Interviewer: The target is the ASCH domain-containing protein from Treponema sp., with this sequence: MTSDEYWQKFLKETGKDPGLKYHGEFQFGLGEEHDKSLSSLVLSGAKTAVTSSLYAFQIDMESVPKKGNYYILTDDKDSPLCVIHEINVTIMAFKDVTWEYARKEGEDQNIEQWRENHIEFFKDEAELMGYDFSEDMPVVFEEFEVVYK

The starting minibinder is: GIESLIRKLEPEDAKELREVLDDIEKDVKKLIKEGKEPSEILAKAMAQLADFFADILENKDLSPGEKAAVIDIYIGVAKQLRRKIPELLFILRQ

Backbone model:
């Protein structure tokens, strides 16, 4: 099933306006094991947020998600998994992400672990995309909910 | 994502690209486990992808419009692959 077909199924089954549109697809990693994938955390409700580098959006010339946007979470074969709805989007410095924010990502046990893991990830991403990681770099913190499976 | 871009190719080319991407994924995972630098991993992945698309553009009798469409697919797949490598590094280091 394509994302467009899945979106139309969502609109029909939930009684939403047939003209409502989704803003894109969302996908995590290459995925090796279903139980370890970030997609599984979203589907279970354990993950309701994500933190991304603003520089990555700028380099790829992609629009930053906005409150009220809809996205389709897909697996590594682009098969639809769920519809997500953006509840809030906050841009802040990486160093300003507190545990109150980070815990919503459902990935880590405390702020220190969250920071270590995200510093490691962003340094690799920065090298590969051609930006500079710093504690002051702007990150995009998205909060979302699953509205259809 | 990558699969939706693959589906824009002719069926035989789409099948071959899936095989190339499977091989790239296996090579990337191997290089990560060997502790290779992210830039080296990316360079090897991009070279394999570029070879596949160069073959289509050089060896198929395509119109200018068809070539432009293939180039757009290549750019999209390359962007997606570049974005996925840091995520795979993160997952496999767990």
């Amino acid at each position: 099933m394509t994302s467009d077909e899945y979106w139309q199924k969502f609109l029909k089954e939930t009684g939403k306006d047939p003209g409502l549109k989704y803003h894109g697809e969302f996908q995590f990693g290459l995925g090796e094991e279903h139980d370890k994938s970030l997609s599984s955390l979203v589907l279970s409700g354990a993950k309701t947020a994500v933190t991304s580098s603003l520089y990555a959006f700028q380099i790829d010339m992609e629009s930053v998600p906005k409150k009220g946007n809809y996205y389709i979470l897909t697996d590594d074969k682009d098969s639809p998994l769920c519809v997500i709805h953006e509840i809030n989007v906050t841009i802040m410095a990486f160093k300003d992400v507190t545990w109150e924010y980070a815990r919503k990502e459902g990935e880590d046990q405390n702020i220190e672990q969250w920071r270590e893991n995200h510093i490691e990830f962003f340094k690799d991403e920065a090298e590969l995309m051609g930006y500079d990681f710093s504690e002051d770099m702007p990150v995009v913190f998205e909060e979302f909910e699953v509205v259809y499976k | 994502g990558i699969e939706s871009l693959i589906r824009k190719l002719e069926p035989e080319d789409a099948k071959e690209l899936r095989e190339v991407l499977d091989d790239i994924e296996k090579d990337v995972k191997k290089l990560i486990k060997e502790g290779k630098e992210p830039s080296e991993i990316l360079a090897k992945a991009m070279a394999q992808l570029a070879d596949f698309f160069a073959d289509i553009l050089e060896n198929k009798d395509l119109s200018p419009g068809e070539k432009a469409a293939v180039i757009d697919i290549y750019i999209g797949v390359a962007k997606q692959l570049r974005r996925k490598i840091p995520e795979l590094l993160f997952i496999l280091r767990q």

Designer: All structures and binding effects here are model predictions, so experiments might show something different.

Interviewer: The first variant makes I2P and R82K. The binder's Ile2 grazes the target's Asp78, and Arg82 forms a salt bridge with the target's Asp60. What happens?

Designer: The pair is predicted to weaken binding. Pro2 still grazes Asp78, but Lys82 finds no steady partner. Lysine may lack the reach for that bridge, though proline could also disturb the first helix.

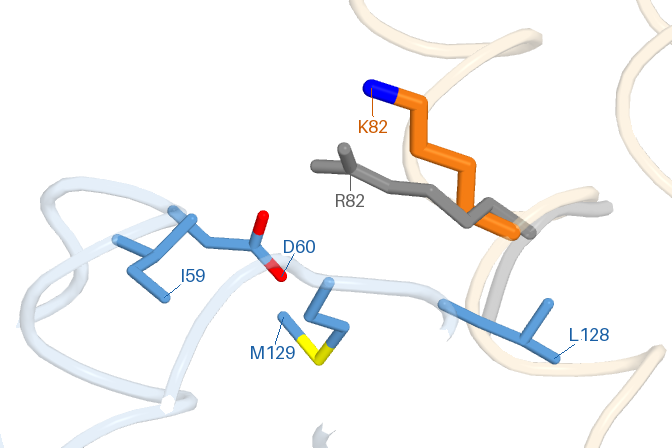
R82K near the target's Asp60, Leu128 and Met129, with the old side chain gray, the new one orange and target residues blue. Dashes in these pictures mark polar contacts in a single prediction; the discussion ignores those that don't recur across predictions.

Interviewer: What about K29R, P38F, I85V and E87R? On the target, Lys29 pairs with Glu32, Pro38 rests on Glu127 and Leu128, Ile85 touches Leu128, and Glu87 meets Gly29 and Phe121.

Designer: This is a far poorer predicted binder. No reliable pose emerges, so I can't trace the loss to any one change.

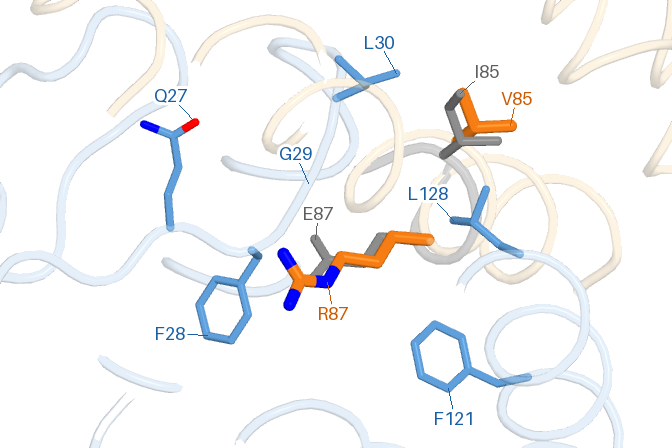
E87R and I85V with the target's Gly29, Leu30, Phe121 and Leu128.

Interviewer: Take E25D, L88V, F90N and R93P. Glu25 and Leu88 lie against the target's Leu30, Phe90 against its Asn117 and Phe121, and Arg93 bridges to its Asp124.

Designer: They are predicted to destabilize the complex severely. The binder's placement becomes uncertain. Lost nonpolar surface, a missing positive charge and a proline in a helix are all plausible causes.

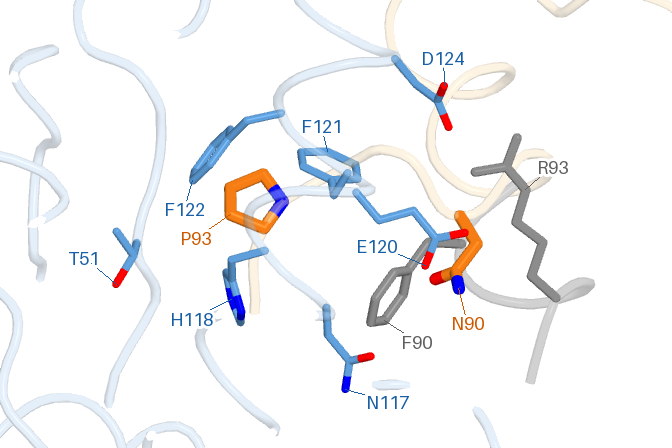
R93P and F90N, laid onto the earlier pose, near the target's Asn117, Phe121 and Asp124.

Interviewer: And E3T with L42E? Glu3 touches the target's Lys77 and Asp78, and Leu42 sits on its Leu128.

Designer: These are expected to reduce affinity sharply. Thr3 hydrogen-bonds to Asp78 but loses Lys77. Glu42 still meets Leu128, and putting a carboxylate against that nonpolar side chain is probably costly.

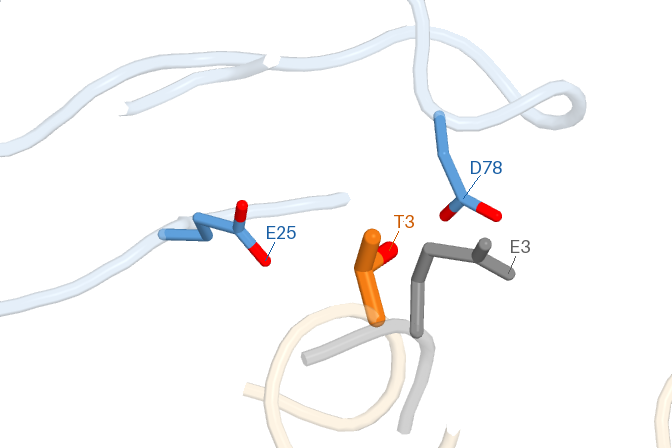
E3T by the target's Glu25 and Asp78, with the old binder laid onto the new pose.

Interviewer: Consider K79Y and L88Q. Lys79 hydrogen-bonds to the backbone of the target's Asp60, and Leu88 contacts its Leu30.

Designer: Predicted binding is essentially unchanged, so the starting design remains the current lead. Tyr79 also hydrogen-bonds to Asp60, while Gln88 keeps the Leu30 contact and bonds to its backbone. Both seem to be adequate stand-ins.

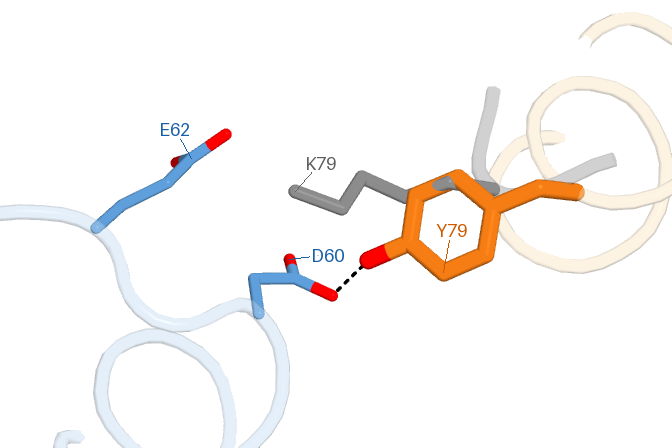
K79Y beside the target's Asp60 and Glu62.

Interviewer: How about P38L and R82F, replacing the proline on the target's Glu127 and Leu128 and the arginine paired with its Asp60?

Designer: The combination is predicted to diminish binding greatly. There is no dependable pose to inspect, but both changes put bulky nonpolar groups near acidic target residues, which may suit them poorly.

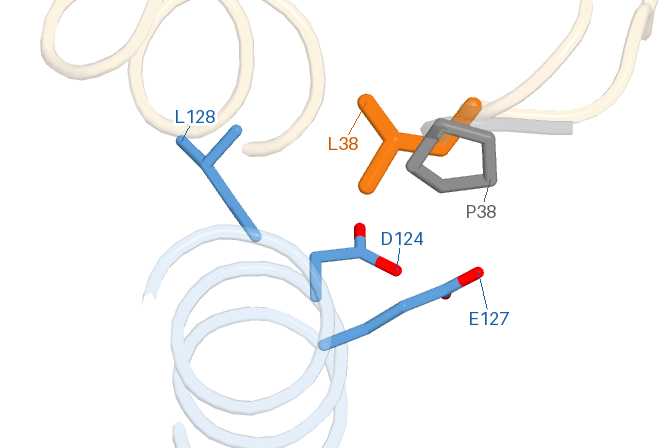
P38L near the target's Asp124, Glu127 and Leu128.

Interviewer: Suppose those same two residues get P38K and R82V instead.

Designer: Expected affinity stays about level, and the variant isn't kept. Lys38 forms salt bridges with the target's Asp124 and Glu127, while Val82 only brushes its Leu128 and Met129. The new bridges may offset the one lost at Asp60.

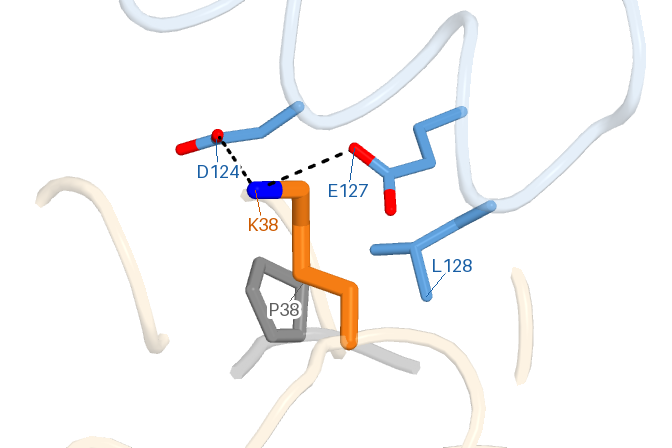
P38K with the target's Asp124, Glu127 and Leu128.

Interviewer: Now S4K, K36A, E87W and R93K. Ser4 makes a backbone hydrogen bond to the target's Asp78, and Lys36 has no steady partner. Glu87 bonds to the target's Gly29 backbone and touches its Phe121, and Arg93 pairs with its Asp124.

Designer: This set is predicted to strengthen binding, and all four changes enter the current lead. Lys4 keeps the backbone bond and adds a salt bridge to the target's Glu25. Trp87 lies against its Leu30 and Phe121, Lys93 preserves the Asp124 bridge, and Ala36 stays uninvolved. The added charge pair and nonpolar packing could each contribute.

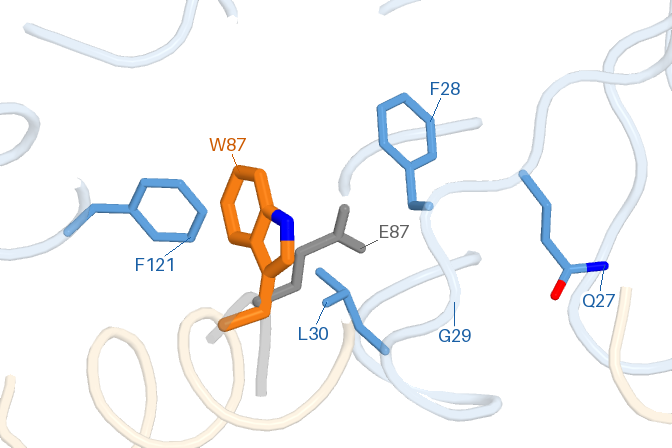
E87W among the target's Gly29, Leu30 and Phe121.

Interviewer: From there, what do G1Y and W87I do? Gly1 has a backbone bond to the target's Asp78, and Trp87 spans its Leu30 and Phe121.

Designer: They make a much poorer predicted binder. Tyr1 retains the backbone bond, and Ile87 touches Phe121 but not Leu30. Losing Leu30 may matter, though I can't separate that from the added bulk at position 1.

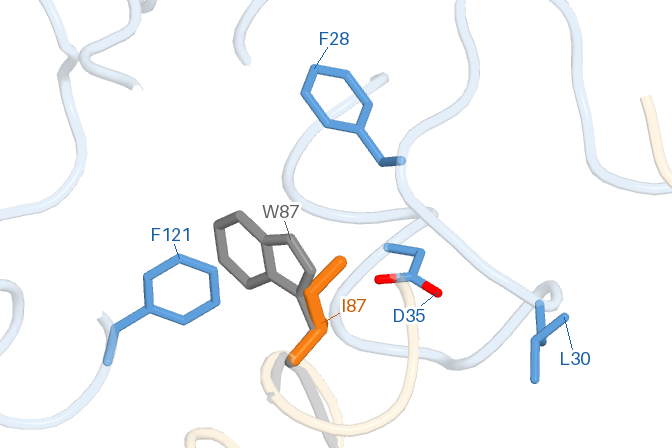
W87I near the target's Phe28, Leu30 and Phe121.

Interviewer: Then E3Q and R82I? Glu3 contacts the target's Lys77 and Asp78, while Arg82 bridges to its Asp60 and now also touches its Met129.

Designer: Together they are expected to reduce affinity. Gln3 keeps glutamate's contacts, but Ile82 only skims the target's Leu128 and Met129. The Asp60 bridge goes without a replacement, a likely cost, and the binder's Gly1 and Arg7 also lose hydrogen bonds.

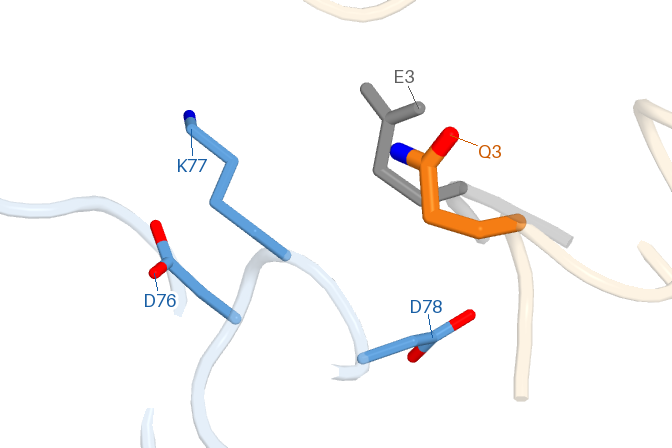
E3Q beside the target's Asp76, Lys77 and Asp78.

Interviewer: What of R7K and L89E? Arg7 hydrogen-bonds to the backbone of the target's Lys77, and Leu89 rests against its Asp124.

Designer: The complex is predicted to be strongly destabilized. Lys7 has no steady contact, and Glu89 puts a negative charge next to Asp124. Repulsion there probably adds to the lost bond.

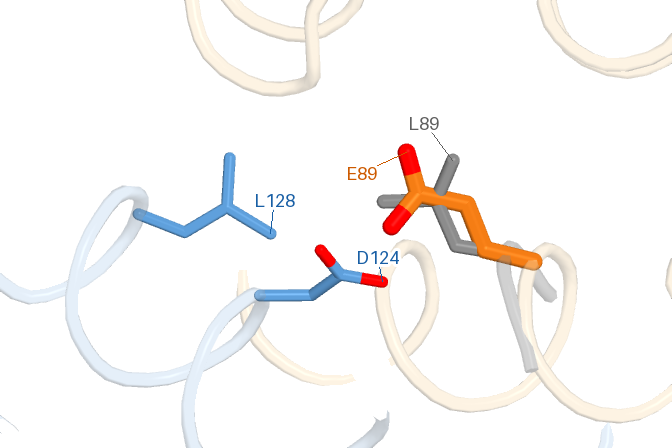
L89E near the target's Asp124 and Leu128.

Interviewer: Another variant combines I2M, R82H, R83L and P86I. On the target, Ile2 grazes Asp78, both arginines pair with Asp60 and touch Met129, and Arg83 also reaches Glu62. Pro86 sits on its Phe121, Glu125 and Leu128.

Designer: This is predicted to weaken binding substantially. Met2 still only grazes Asp78, His82 turns to Leu128, Leu83 loses steady contact, and Ile86 trades Leu128 for Met129. Neither replacement for arginine pairs with the acidic loop, which seems the likeliest problem.

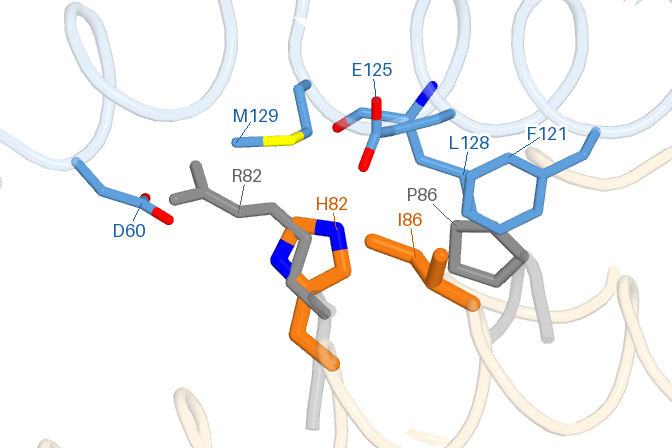
P86I and R82H with the target's Asp60, Phe121, Leu128 and Met129.

Interviewer: And K4R with R83V? Lys4 engages the target's Glu25 and Asp78, and Arg83 its Asp60, Glu62 and Met129.

Designer: The result is a poorer predicted binder. Arg4 keeps the salt bridge and backbone bond, though it packs less closely, while Val83 hardly reaches Asp60. I suspect the missing Arg83 bridges, even though the binder's Lys79 picks up Glu62.

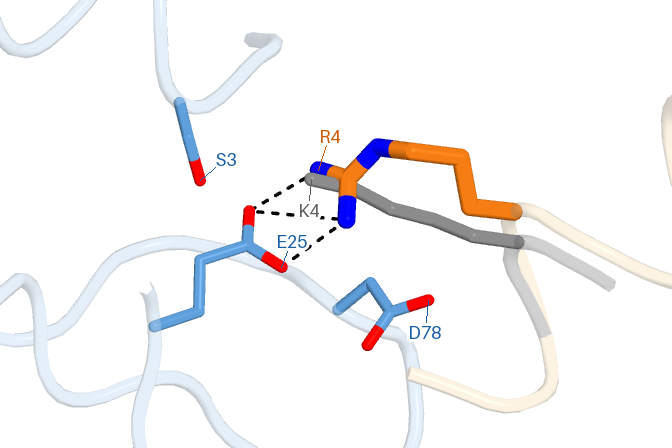
K4R near the target's Glu25 and Asp78.

Interviewer: How do K84R and P86A fare? Lys84 lies on the target's Leu30, and Pro86 on its Phe121, Glu125 and Leu128.

Designer: They are expected to enhance affinity, and both join the current lead. Arg84 adds a hydrogen bond to the Leu30 backbone. Ala86 keeps only the Phe121 contact, but alanine generally suits a helix better than proline. Elsewhere, the binder's Ser39 engages the target's Glu127, and Lys79 pairs with its Glu62. Either change could be responsible.

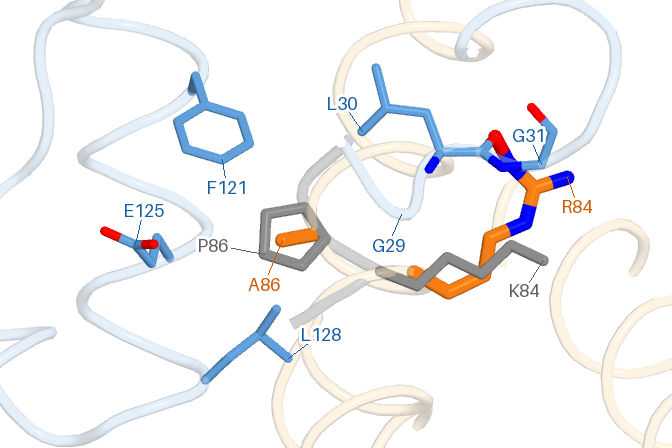
K84R and P86A with the target's Leu30, Phe121, Glu125 and Leu128.

Interviewer: What about E37S and D72E? Glu37 is close to the target's Glu127, and Asp72 has no steady target contact.

Designer: The pair is predicted to boost binding, so it is carried forward. Ser37 just brushes Glu127, and Glu72 remains without a partner. Relief of repulsion between the glutamates is the simplest explanation, though Glu72 might help the binder's own helix.

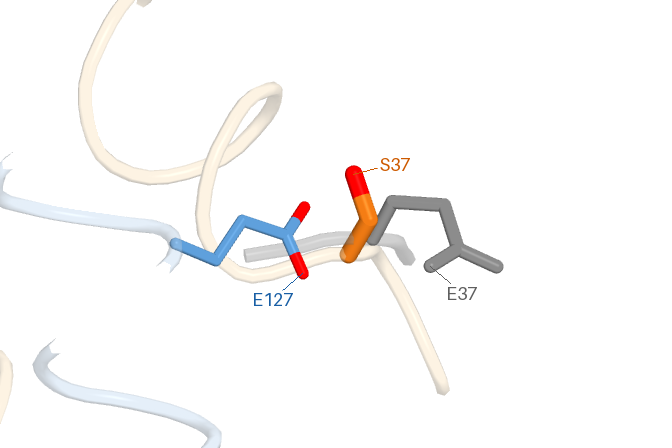
E37S beside the target's Glu127.

Interviewer: Next come P38S and I91F. Pro38 now lies against the target's Asp124, Glu127 and Leu128, and Ile91 against its His34.

Designer: Binding is predicted to diminish steeply. Ser38 loses Asp124, and neighboring Ser39 loses packing and a backbone bond to Glu127. Phe91 keeps His34 and adds the target's Leu30. Proline may help position the start of the third helix, although the larger ring at 91 could also fit badly.

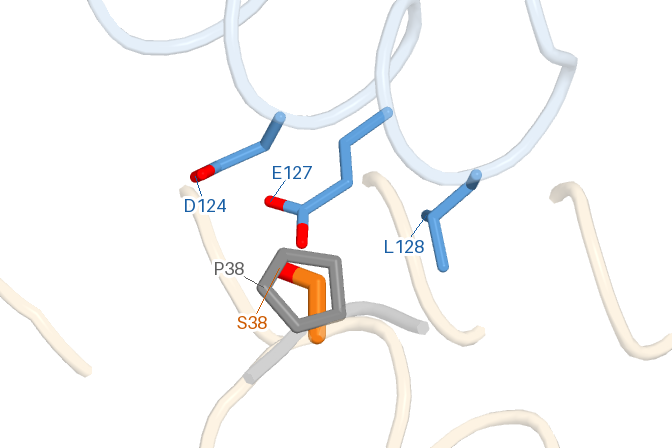
P38S with the target's Asp124, Glu127 and Leu128.

Interviewer: Take D22E and W87A. Asp22 has no steady partner, and Trp87 covers the target's Leu30 and Phe121.

Designer: Predicted affinity hardly moves, and the current lead stands. Glu22 makes no steady contact either, while Ala87 keeps Leu30 and loses Phe121. The large ring appears dispensable here, so smaller size alone is unlikely to explain the earlier isoleucine result.

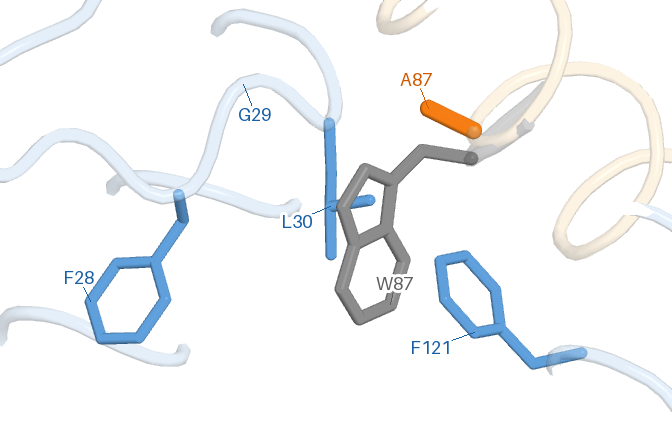
W87A near the target's Leu30 and Phe121.

Interviewer: And L42A with R83A? Leu42 contacts the target's Leu128, and Arg83 bridges to its Asp60 and Glu62.

Designer: These are predicted to destabilize the complex. Ala42 scarcely reaches Leu128, and Ala83 has no steady partner. Reduced nonpolar packing and lost charge pairing probably both count.

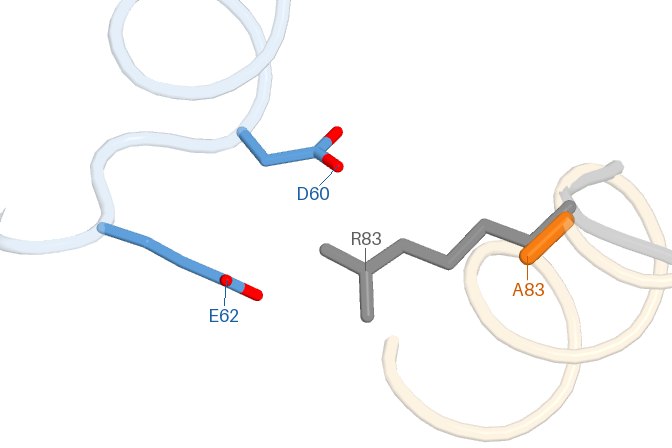
R83A beside the target's Asp60 and Glu62.

Interviewer: Which design comes out best overall?

Designer: The one carrying S4K, K36A, E37S, D72E, K84R, P86A, E87W and R93K. It is a far better predicted binder than the start, with a confidently modelled interface. Its sequence is: GIEKLIRKLEPEDAKELREVLDDIEKDVKKLIKEGASPSEILAKAMAQLADFFADILENKDLSPGEKAAVIEIYIGVAKQLRRRIAWLLFILKQ

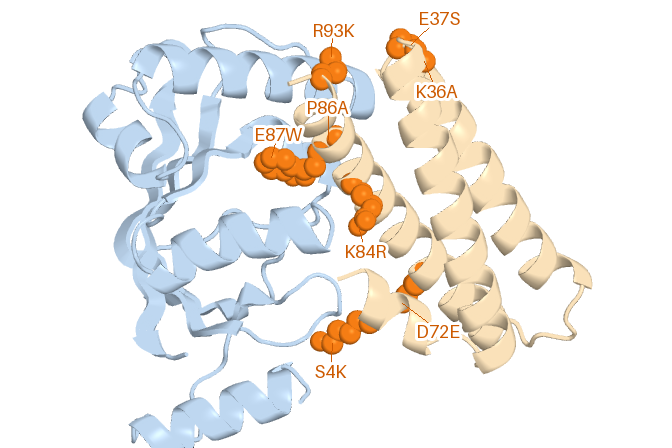
The final complex, with the target pale blue, the binder pale orange and side chains that differ from the start as orange spheres.

Interviewer: So what does this target want from a binder?

Designer: The predictions favor positive charges facing its acidic residues. The binder's Arg82 and Arg83, supported by Lys79, serve the target's Asp60 and Glu62, while Lys4 meets its Glu25 and lysine or arginine at 93 meets its Asp124. The binder's N-terminal backbone bonds to the target's Asp78, and Ser39 to its Glu127.

They also favor nonpolar packing, with the binder's Pro38, Leu42, Ile85 and Leu89 around the target's Leu128, Ala86 and Phe90 on its Phe121, and Ile91 on its His34. Position 87 accepts tryptophan or alanine against the target's Leu30.

The predictions argue against acidic side chains at binder positions 37, 42 and 89, and against giving up Arg83. Losing Arg82 is tolerated only alongside Lys38, which brings salt bridges of its own. Since every variant combines changes, these preferences for individual positions remain inferences.